# Designing a nanobody against a DUF6527 family protein

The target is a DUF6527 family protein from Burkholderiaceae.

Target sequence: MRWPAWILSLLEKLLPARKLEVVEGETLPEKLPRRNLVLLQDSGENWSVGMRCPCGCGQPIELALIPEARPKWRLHVEHSRAPTLSPSIWRKEGCRSHFFLRHGRVEWVRPTDAQR

Starting nanobody: EVQLVESGGGLVQAGGSLRLSCAASGFTFSEYYMDWYRQAPGKQRVVVASIDFEGGPDYSNSVKGRFTISRDNAKNTVYLQMNSLKPEDTAVYYCAATDYDVSRIPAKTYWGQGTQVTVSS

Structure prediction before any mutation:
Amino acid sequence: MRWPAWILSLLEKLLPARKLEVVEGETLPEKLPRRNLVLLQDSGENWSVGMRCPCGCGQPIELALIPEARPKWRLHVEHSRAPTLSPSIWRKEGCRSHFFLRHGRVEWVRPTDAQR
Amino acid sequence: EVQLVESGGGLVQAGGSLRLSCAASGFTFSEYYMDWYRQAPGKQRVVVASIDFEGGPDYSNSVKGRFTISRDNAKNTVYLQMNSLKPEDTAVYYCAATDYDVSRIPAKTYWGQGTQVTVSS
Repeated sequence: MRWPAWILSLLEKLLPARKLEVVEGETLPEKLPRRNLVLLQDSGENWSVGMRCPCGCGQPIELALIPEARPKWRLHVEHSRAPTLSPSIWRKEGCRSHFFLRHGRVEWVRPTDAQR
Repeated sequence: EVQLVESGGGLVQAGGSLRLSCAASGFTFSEYYMDWYRQAPGKQRVVVASIDFEGGPDYSNSVKGRFTISRDNAKNTVYLQMNSLKPEDTAVYYCAATDYDVSRIPAKTYWGQGTQVTVSS
């Protein structure tokens, strides 16, 4: 169940920035944190990032970081462990969320898409 | 129908330059991840440069600093400027387009027919 845009905007104002939790392994954990992101590392190499969809639907999102993946994302992590991902994350089916993750905070591309 | 048509390949001497173009049709070009791949004789096809829909480029180590990828969304075209060419760059170069939809796995990738680049000593 996704939340209305005004609730999503309020949550970004009130809650702390998301942090990146590093996990060593071959697959993401079955249970992702409610708010933080998980970086999957294998032998010191970044493989993917997992997160729950921030719209409230809770659906898992896995974003590939490895050079061979298509599509792939770039991850930048500040000293506070607040992650930035490029490019935006776009679900074109289901909840249809489209957002940037910048400095641990979600920036919605179109608020009406975020509501549905 | 999705089409990707590469052009601009040819024969060039080492140290020279070429500019490849890939004209796209049949999809919303601005929403796609664009790549240039190459395949040398007897080798696997490998990615050399990529550009996301925000215009963010990425390069393999073998071409970084020599090649520049760019896109023109008004013309539905992606480019590869290849400078300081080496004989090792000899290959068929392919344009590829991949949808940025995290809800669909595996992602759908479309390919062009390729354009030959030959770099002589």

Every structure and outcome described here is a computational prediction, with no measurement behind it.

## Contacts around target R70 and K72

Q: Binder D58, in CDR2, forms a salt bridge with target K72. What does D58->Q do?

A: The mutant ranks lower than the parent, meaning the best design so far, and is dropped. Glutamine hydrogen-bonds to target K72 and rests against target R74, while binder Y33 loses touch with target P71. A neutral amide is probably a poorer partner for lysine than a carboxylate is.

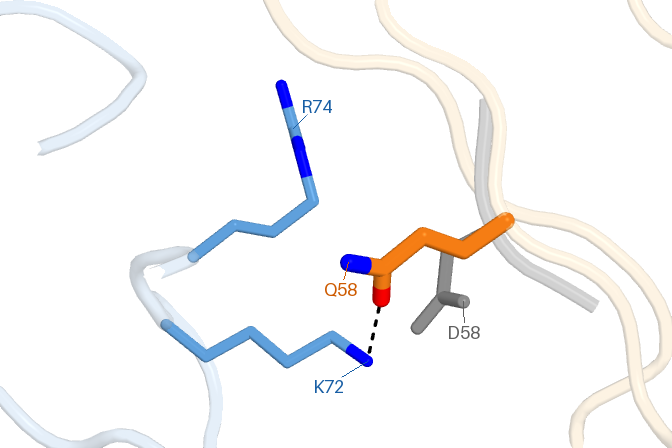
D58->Q beside target K72 and R74, with the old side chain gray, the new one orange and target residues blue. Only one of the repeated predictions is pictured each time, with dashes for its possible hydrogen bonds; the discussion ignores those that don't recur across predictions.

Q: Binder A107, in CDR3, only grazes target R70 and P71. How does A107->G fare?

A: It is predicted to be harmless but no help, so alanine stays. Glycine makes a main-chain hydrogen bond with target R70, and binder Y100 and V102 pick up target W90 and I61, respectively. Glycine's extra flexibility may offset those gains.

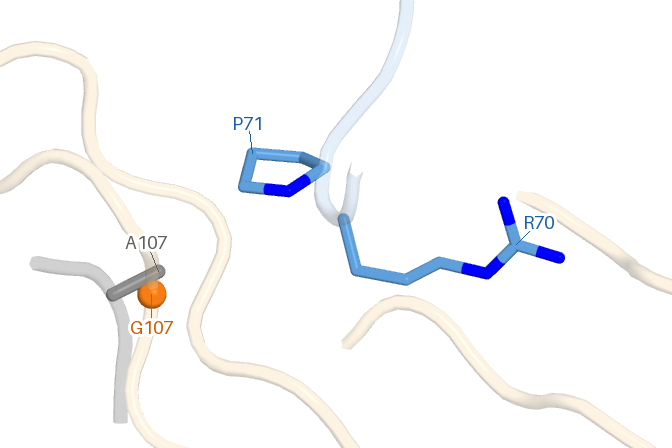
A107->G next to target R70 and P71.

Q: Binder D35, in CDR1, lies against target R70 and forms a salt bridge with it. What happens with D35->F?

A: The mutant is far less likely to bind, by the model, and is discarded. It cannot be placed on the target with confidence, so its contacts are unknown. Plausibly, the bulky, uncharged ring crowds the arginine and deprives it of a charge partner.

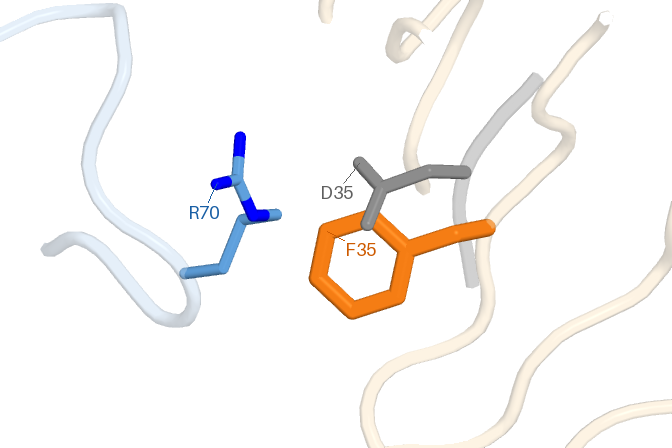
D35->F shown with target R70.

## The surface around target P87 and W73

Q: Binder F53, in CDR2, sits against target P87. What comes of F53->K?

A: It outperforms the parent in silico and takes its place. Lysine still touches target P87 and adds packing and a hydrogen bond with target S88, likely because it pairs a long hydrocarbon stem with a polar tip. Binder T98 and V102 gain contact with target P71 and I61, respectively. Meanwhile, binder E31 loses its salt bridge to target K92, and binder D52 and E54 lose some packing.

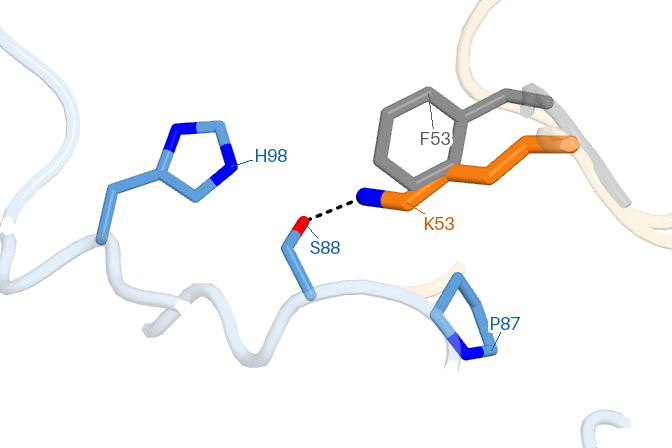
F53->K near target P87, S88 and H98.

Q: Binder V102, in CDR3, nestles among target I61, W73, I89 and R91, with a main-chain hydrogen bond to target W90. Does V102->I matter?

A: Predicted binding is about the same, and valine stays. Isoleucine keeps the hydrogen bond and trades packing on target I89 for target W90, apparently an even exchange.

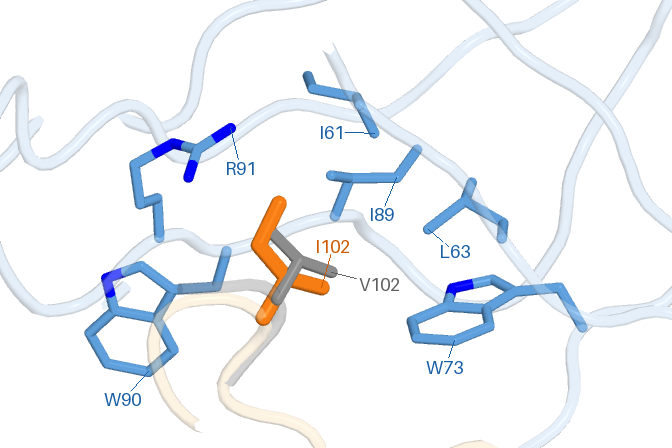
V102->I among target I61, W73, I89, W90 and R91.

Q: Binder Y100, in CDR3, lies across target P71, W73 and P87. What is the effect of Y100->A?

A: The substitution is predicted to be harmful and is not kept. Alanine reaches only target P71. Some contacts return elsewhere, including binder E31's salt bridge to target K92, but they seem not to replace the ring's broad packing.

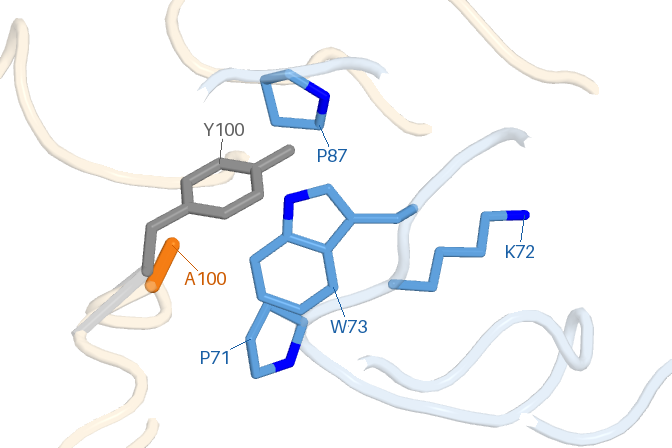
Y100->A with target P71, K72, W73 and P87.

## The target loop from R70 to K72

Q: Binder Y33, in CDR1, leans on target R70, P71 and K72, while binder S50, in CDR2, hydrogen-bonds to target R70. How does Y33->Q/S50->E compare?

A: Predicted binding is stronger, and this mutant becomes the parent. The glutamine hydrogen-bonds to the backbone of target K72, and the glutamate forms salt bridges with target R70 and K72. An acid between these basic residues is an appealing explanation, but the substitutions arrive together, so neither can be credited alone.

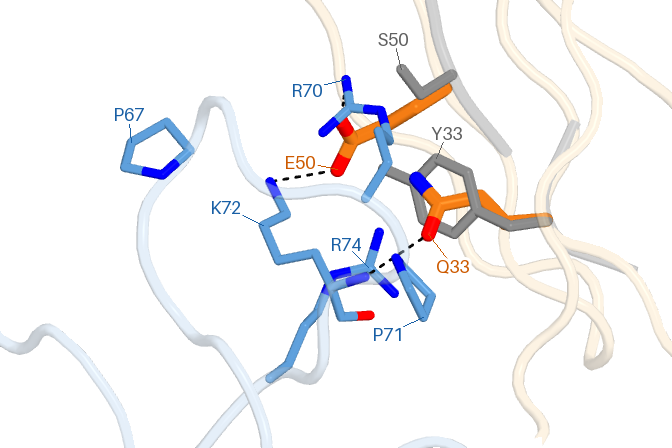
Y33->Q/S50->E beside target R70, P71 and K72.

Q: Binder D35 still packs and pairs its charge with target R70. What about D35->E?

A: This mutant underperforms in silico, so aspartate remains. Glutamate touches target R70 without a salt bridge, and binder E50 loses its own bridge to that arginine, although binder Y37 gains a hydrogen bond there. The extra methylene probably upsets the geometry of the charge network.

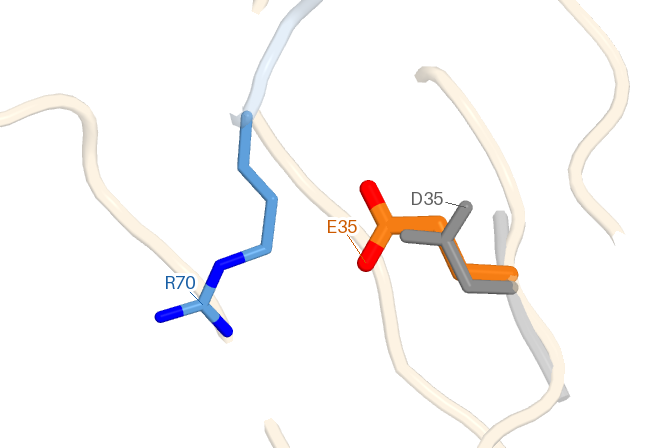
D35->E alongside target R70.

## CDR3 and the target loop from I89 to E93

Q: Binder D101 rests on target K92 and hydrogen-bonds to its backbone. Where does D101->M rank?

A: It ranks far lower and is dropped. Methionine touches target W90 instead, while binder V102 loses target I89 and binder S103 loses its hydrogen bond and packing with target E93. The aspartate seems to hold this stretch of CDR3 in register with the target loop.

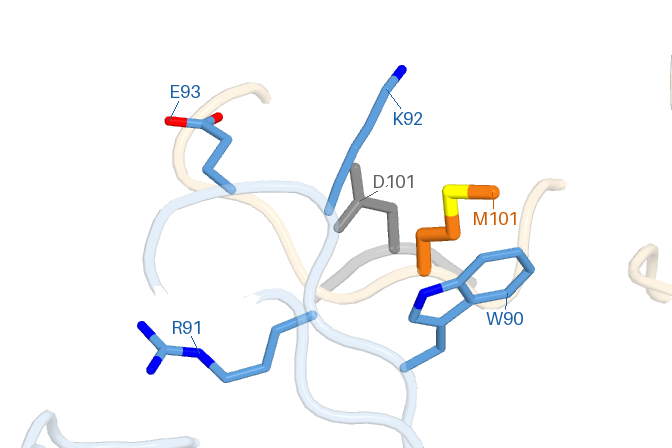
D101->M near target W90, R91, K92 and E93.

Q: Binder D99 makes a salt bridge with target K92. What follows from D99->K?

A: Predicted binding is much weaker, and the parent stands. No reliable arrangement of the complex emerges, but the likely cause is that attraction to the target lysine has turned into repulsion.

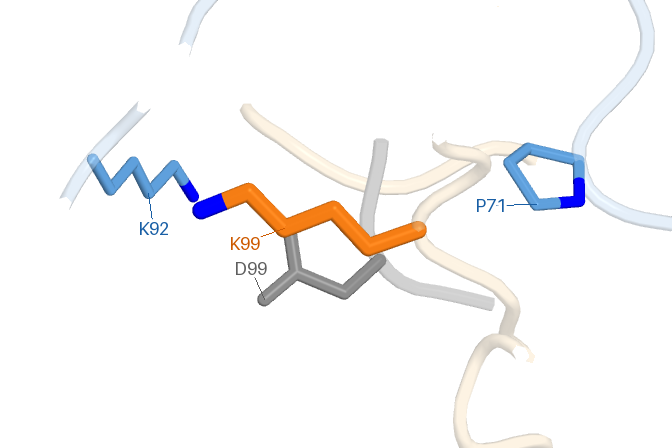
D99->K laid onto the parent's pose, with target P71 and K92.

Q: Binder V102 contacts target I61, W73, I89 and R91, and its backbone bonds to that of target W90. How does V102->A do?

A: It ranks about level with the parent, which is retained. Alanine packs only against target W73 but preserves the main-chain bond, and binder Y100 gains a hydrogen bond to the backbone of target K72. These polar contacts may cushion the loss of bulk.

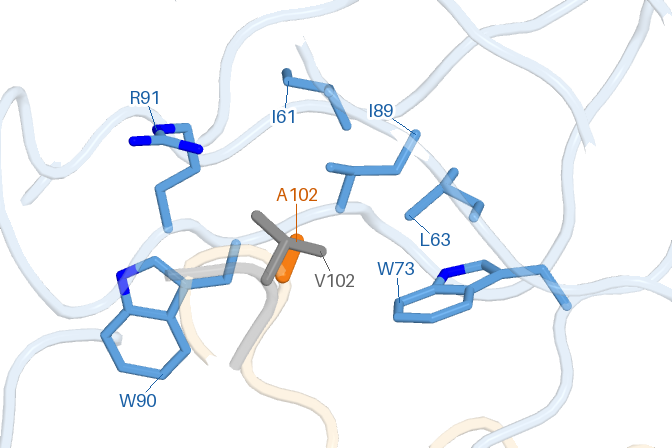
V102->A among target I61, W73, I89, W90 and R91.

## Beside target K72 and W73

Q: Binder Q33 hydrogen-bonds to the backbone of target K72. What does Q33->D change?

A: By the model, the mutant is much less likely to bind, and it is set aside. Aspartate hardly reaches target P71 and K72. Binder K53 and E54 gain hydrogen bonds, but binder D101 ends up near the like-charged target E93. The shorter side chain probably cannot replace glutamine's bond, and it may add too much charge beside binder D35 and E50.

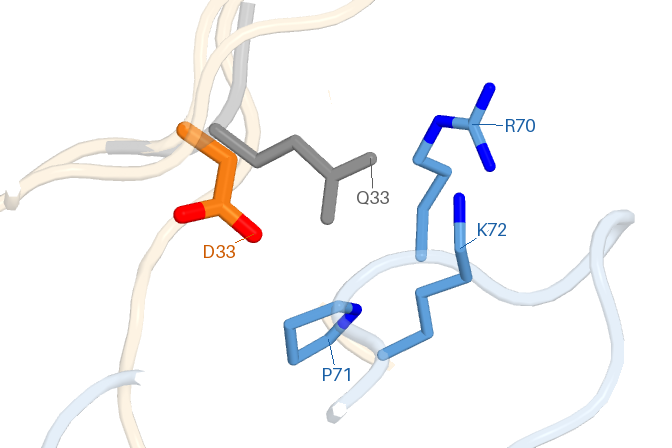
Q33->D with target R70, P71 and K72.

Q: Binder V102 still sits among target I61, W73, I89 and R91. What does V102->I do now that the parent carries Y33->Q/S50->E?

A: This time it is predicted to be helpful, and the mutant becomes the parent. As before, isoleucine swaps packing on target I89 for target W90 and keeps the main-chain bond. The contacts do not explain the different outcome, though the value of the extra carbon may depend on the rest of the binder.

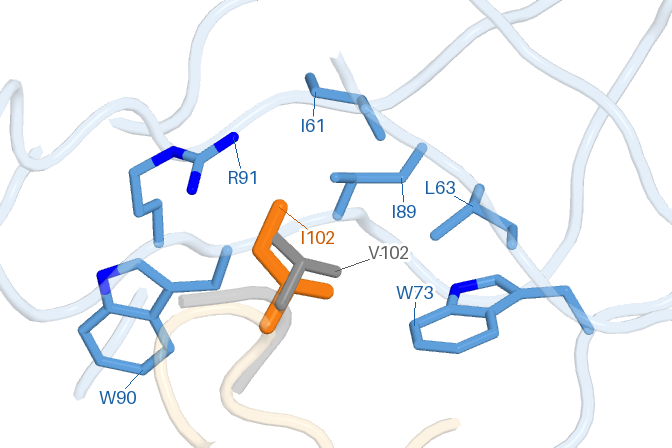
V102->I with target I61, L63, W73, I89, W90 and R91.

## CDR2 and CDR3 around target P87

Q: Binder K53 touches target P87 and S88, hydrogen-bonding to the serine's side chain and backbone. How does K53->L fare?

A: Predicted binding is weaker, so lysine stays. Leucine keeps only the contact with target P87, much like the original phenylalanine. Together, these variants suggest that the position benefits from a polar tip reaching target S88.

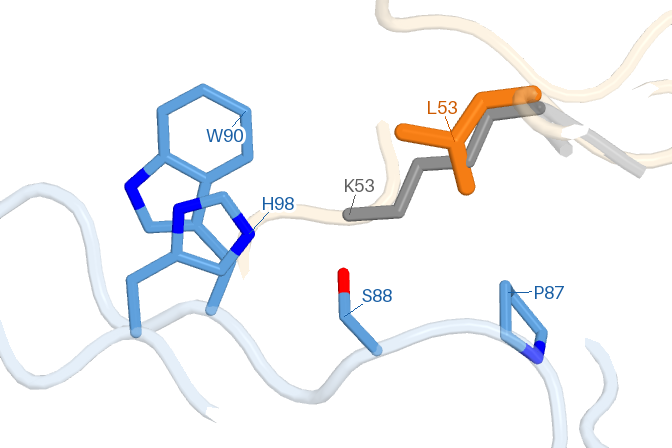
K53->L near target P87, S88, W90 and H98.

Q: Binder E54 lies against target P87 and F100 and hydrogen-bonds to the side chain and backbone of target S88. What happens with E54->M?

A: The mutant ranks lower and is not carried forward. Methionine preserves the packing but loses the hydrogen bonds, which points to the carboxylate as the useful feature.

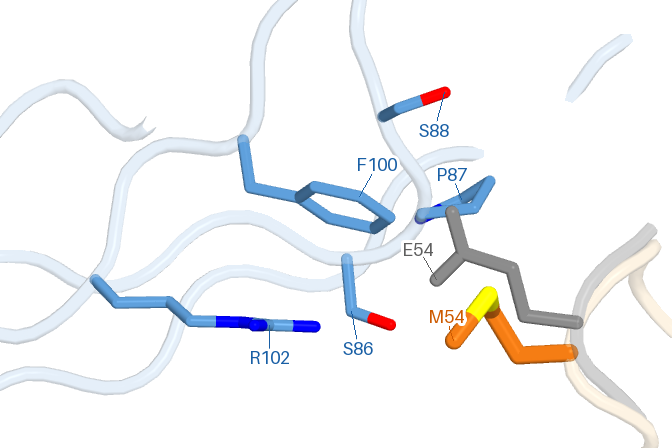
E54->M beside target P87, S88 and F100.

Q: Binder G56 just brushes target R74, while binder Y100 covers target P71, W73 and P87 and hydrogen-bonds to the backbone of target K72. What is the result of G56->P/Y100->R?

A: The pair is predicted to be very harmful and is discarded. Both new residues keep their predecessors' contacts. Elsewhere, binder Q33 loses its hydrogen bond to target K72, binder D52 its salt bridge to target R74, and binder K53 its packing on target S88. Proline may distort CDR2, or arginine may suit this basic surface poorly, but their effects cannot be separated.

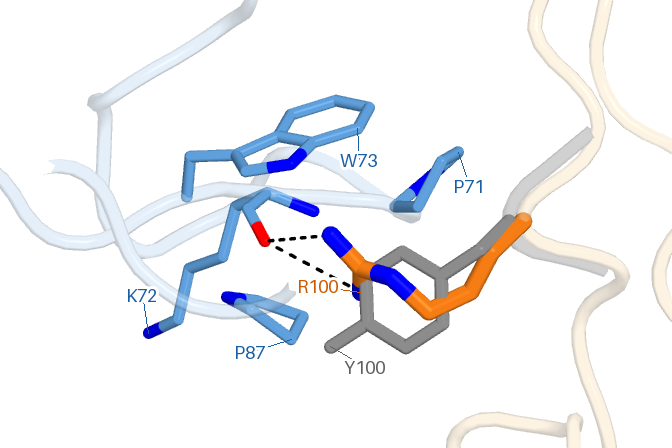
Y100->R with target P71, K72, W73 and P87.

Q: Binder E54 engages target P87, S88 and F100, while binder S103 touches target E93 and hydrogen-bonds to its backbone. How does E54->D/S103->T compare?

A: It underperforms the parent in silico, and neither substitution is kept. Aspartate touches only target P87, whereas threonine retains serine's contacts and adds a bond to the backbone of target K92. Losing target S88 would fit the methionine result, though threonine's part is not isolated.

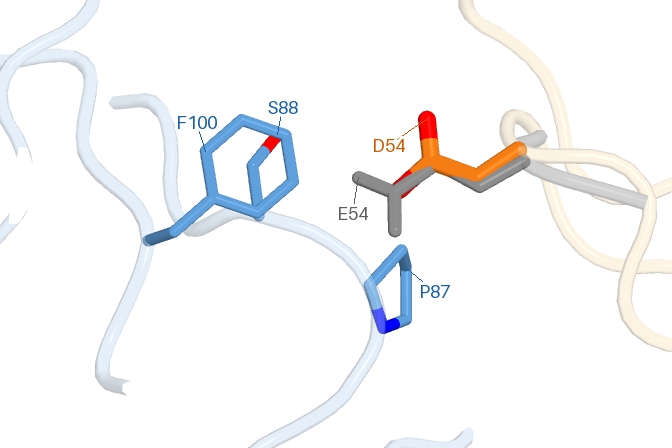
E54->D next to target P87, S88 and F100.

## The hydrophobic patch at target I61 and W73

Q: Binder I102 fits against target I61, W73, W90 and R91. What does I102->L do?

A: Predicted binding is essentially unchanged, and isoleucine stays. Leucine keeps those contacts and the main-chain bond to target W90, and it also reaches target L63. The patch seems to accept several aliphatic shapes without rewarding every added contact.

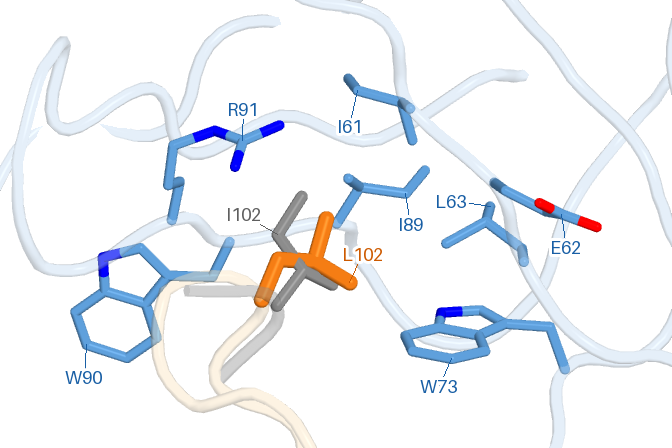
I102->L among target I61, L63, W73, W90 and R91.

## What this target wants from a binder

The best design carries Y33->Q/S50->E/F53->K/V102->I. It ranks far higher than the starting nanobody, and its interface is predicted with confidence.

Best design: EVQLVESGGGLVQAGGSLRLSCAASGFTFSEYQMDWYRQAPGKQRVVVAEIDKEGGPDYSNSVKGRFTISRDNAKNTVYLQMNSLKPEDTAVYYCAATDYDISRIPAKTYWGQGTQVTVSS

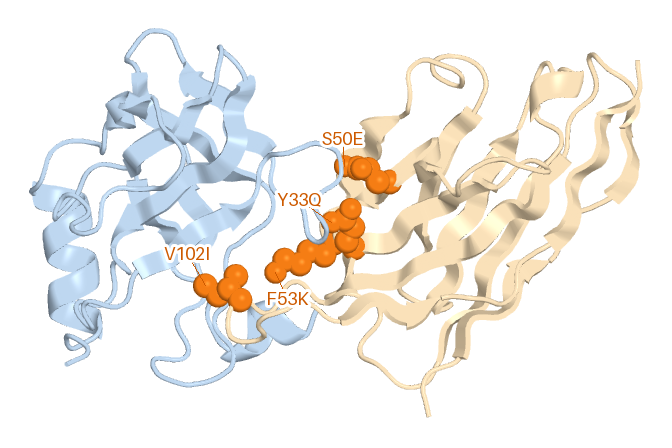
The whole final complex, with the target pale blue, the binder pale orange and side chains that differ from the start as orange spheres.

The predictions favor well-placed acids facing the target's basic residues. Binder D35 and E50 pair with target R70, binder E50 and D58 with target K72, binder D52 with target R74, and binder D99 with target K92.

They also favor side chains that hydrogen-bond to the target's loop backbone. That means glutamine at binder position 33 for target K72, long polar residues at binder positions 53 and 54 for target S88, and aspartate at binder position 101 for target K92.

For packing, the model prefers tyrosine at binder position 100, spanning target P71, W73 and P87. Binder position 102 keeps its main-chain bond with every aliphatic residue tried, and isoleucine has an edge over valine in only one background.

The changes to avoid, by these predictions, are neutralizing or reversing the salt-bridging acids and replacing hydrogen-bonding side chains with hydrophobic ones. Negative charge alone is not enough: glutamate at binder position 35 and aspartate at binder position 33 both rank lower, so an acid also appears to need suitable reach and placement.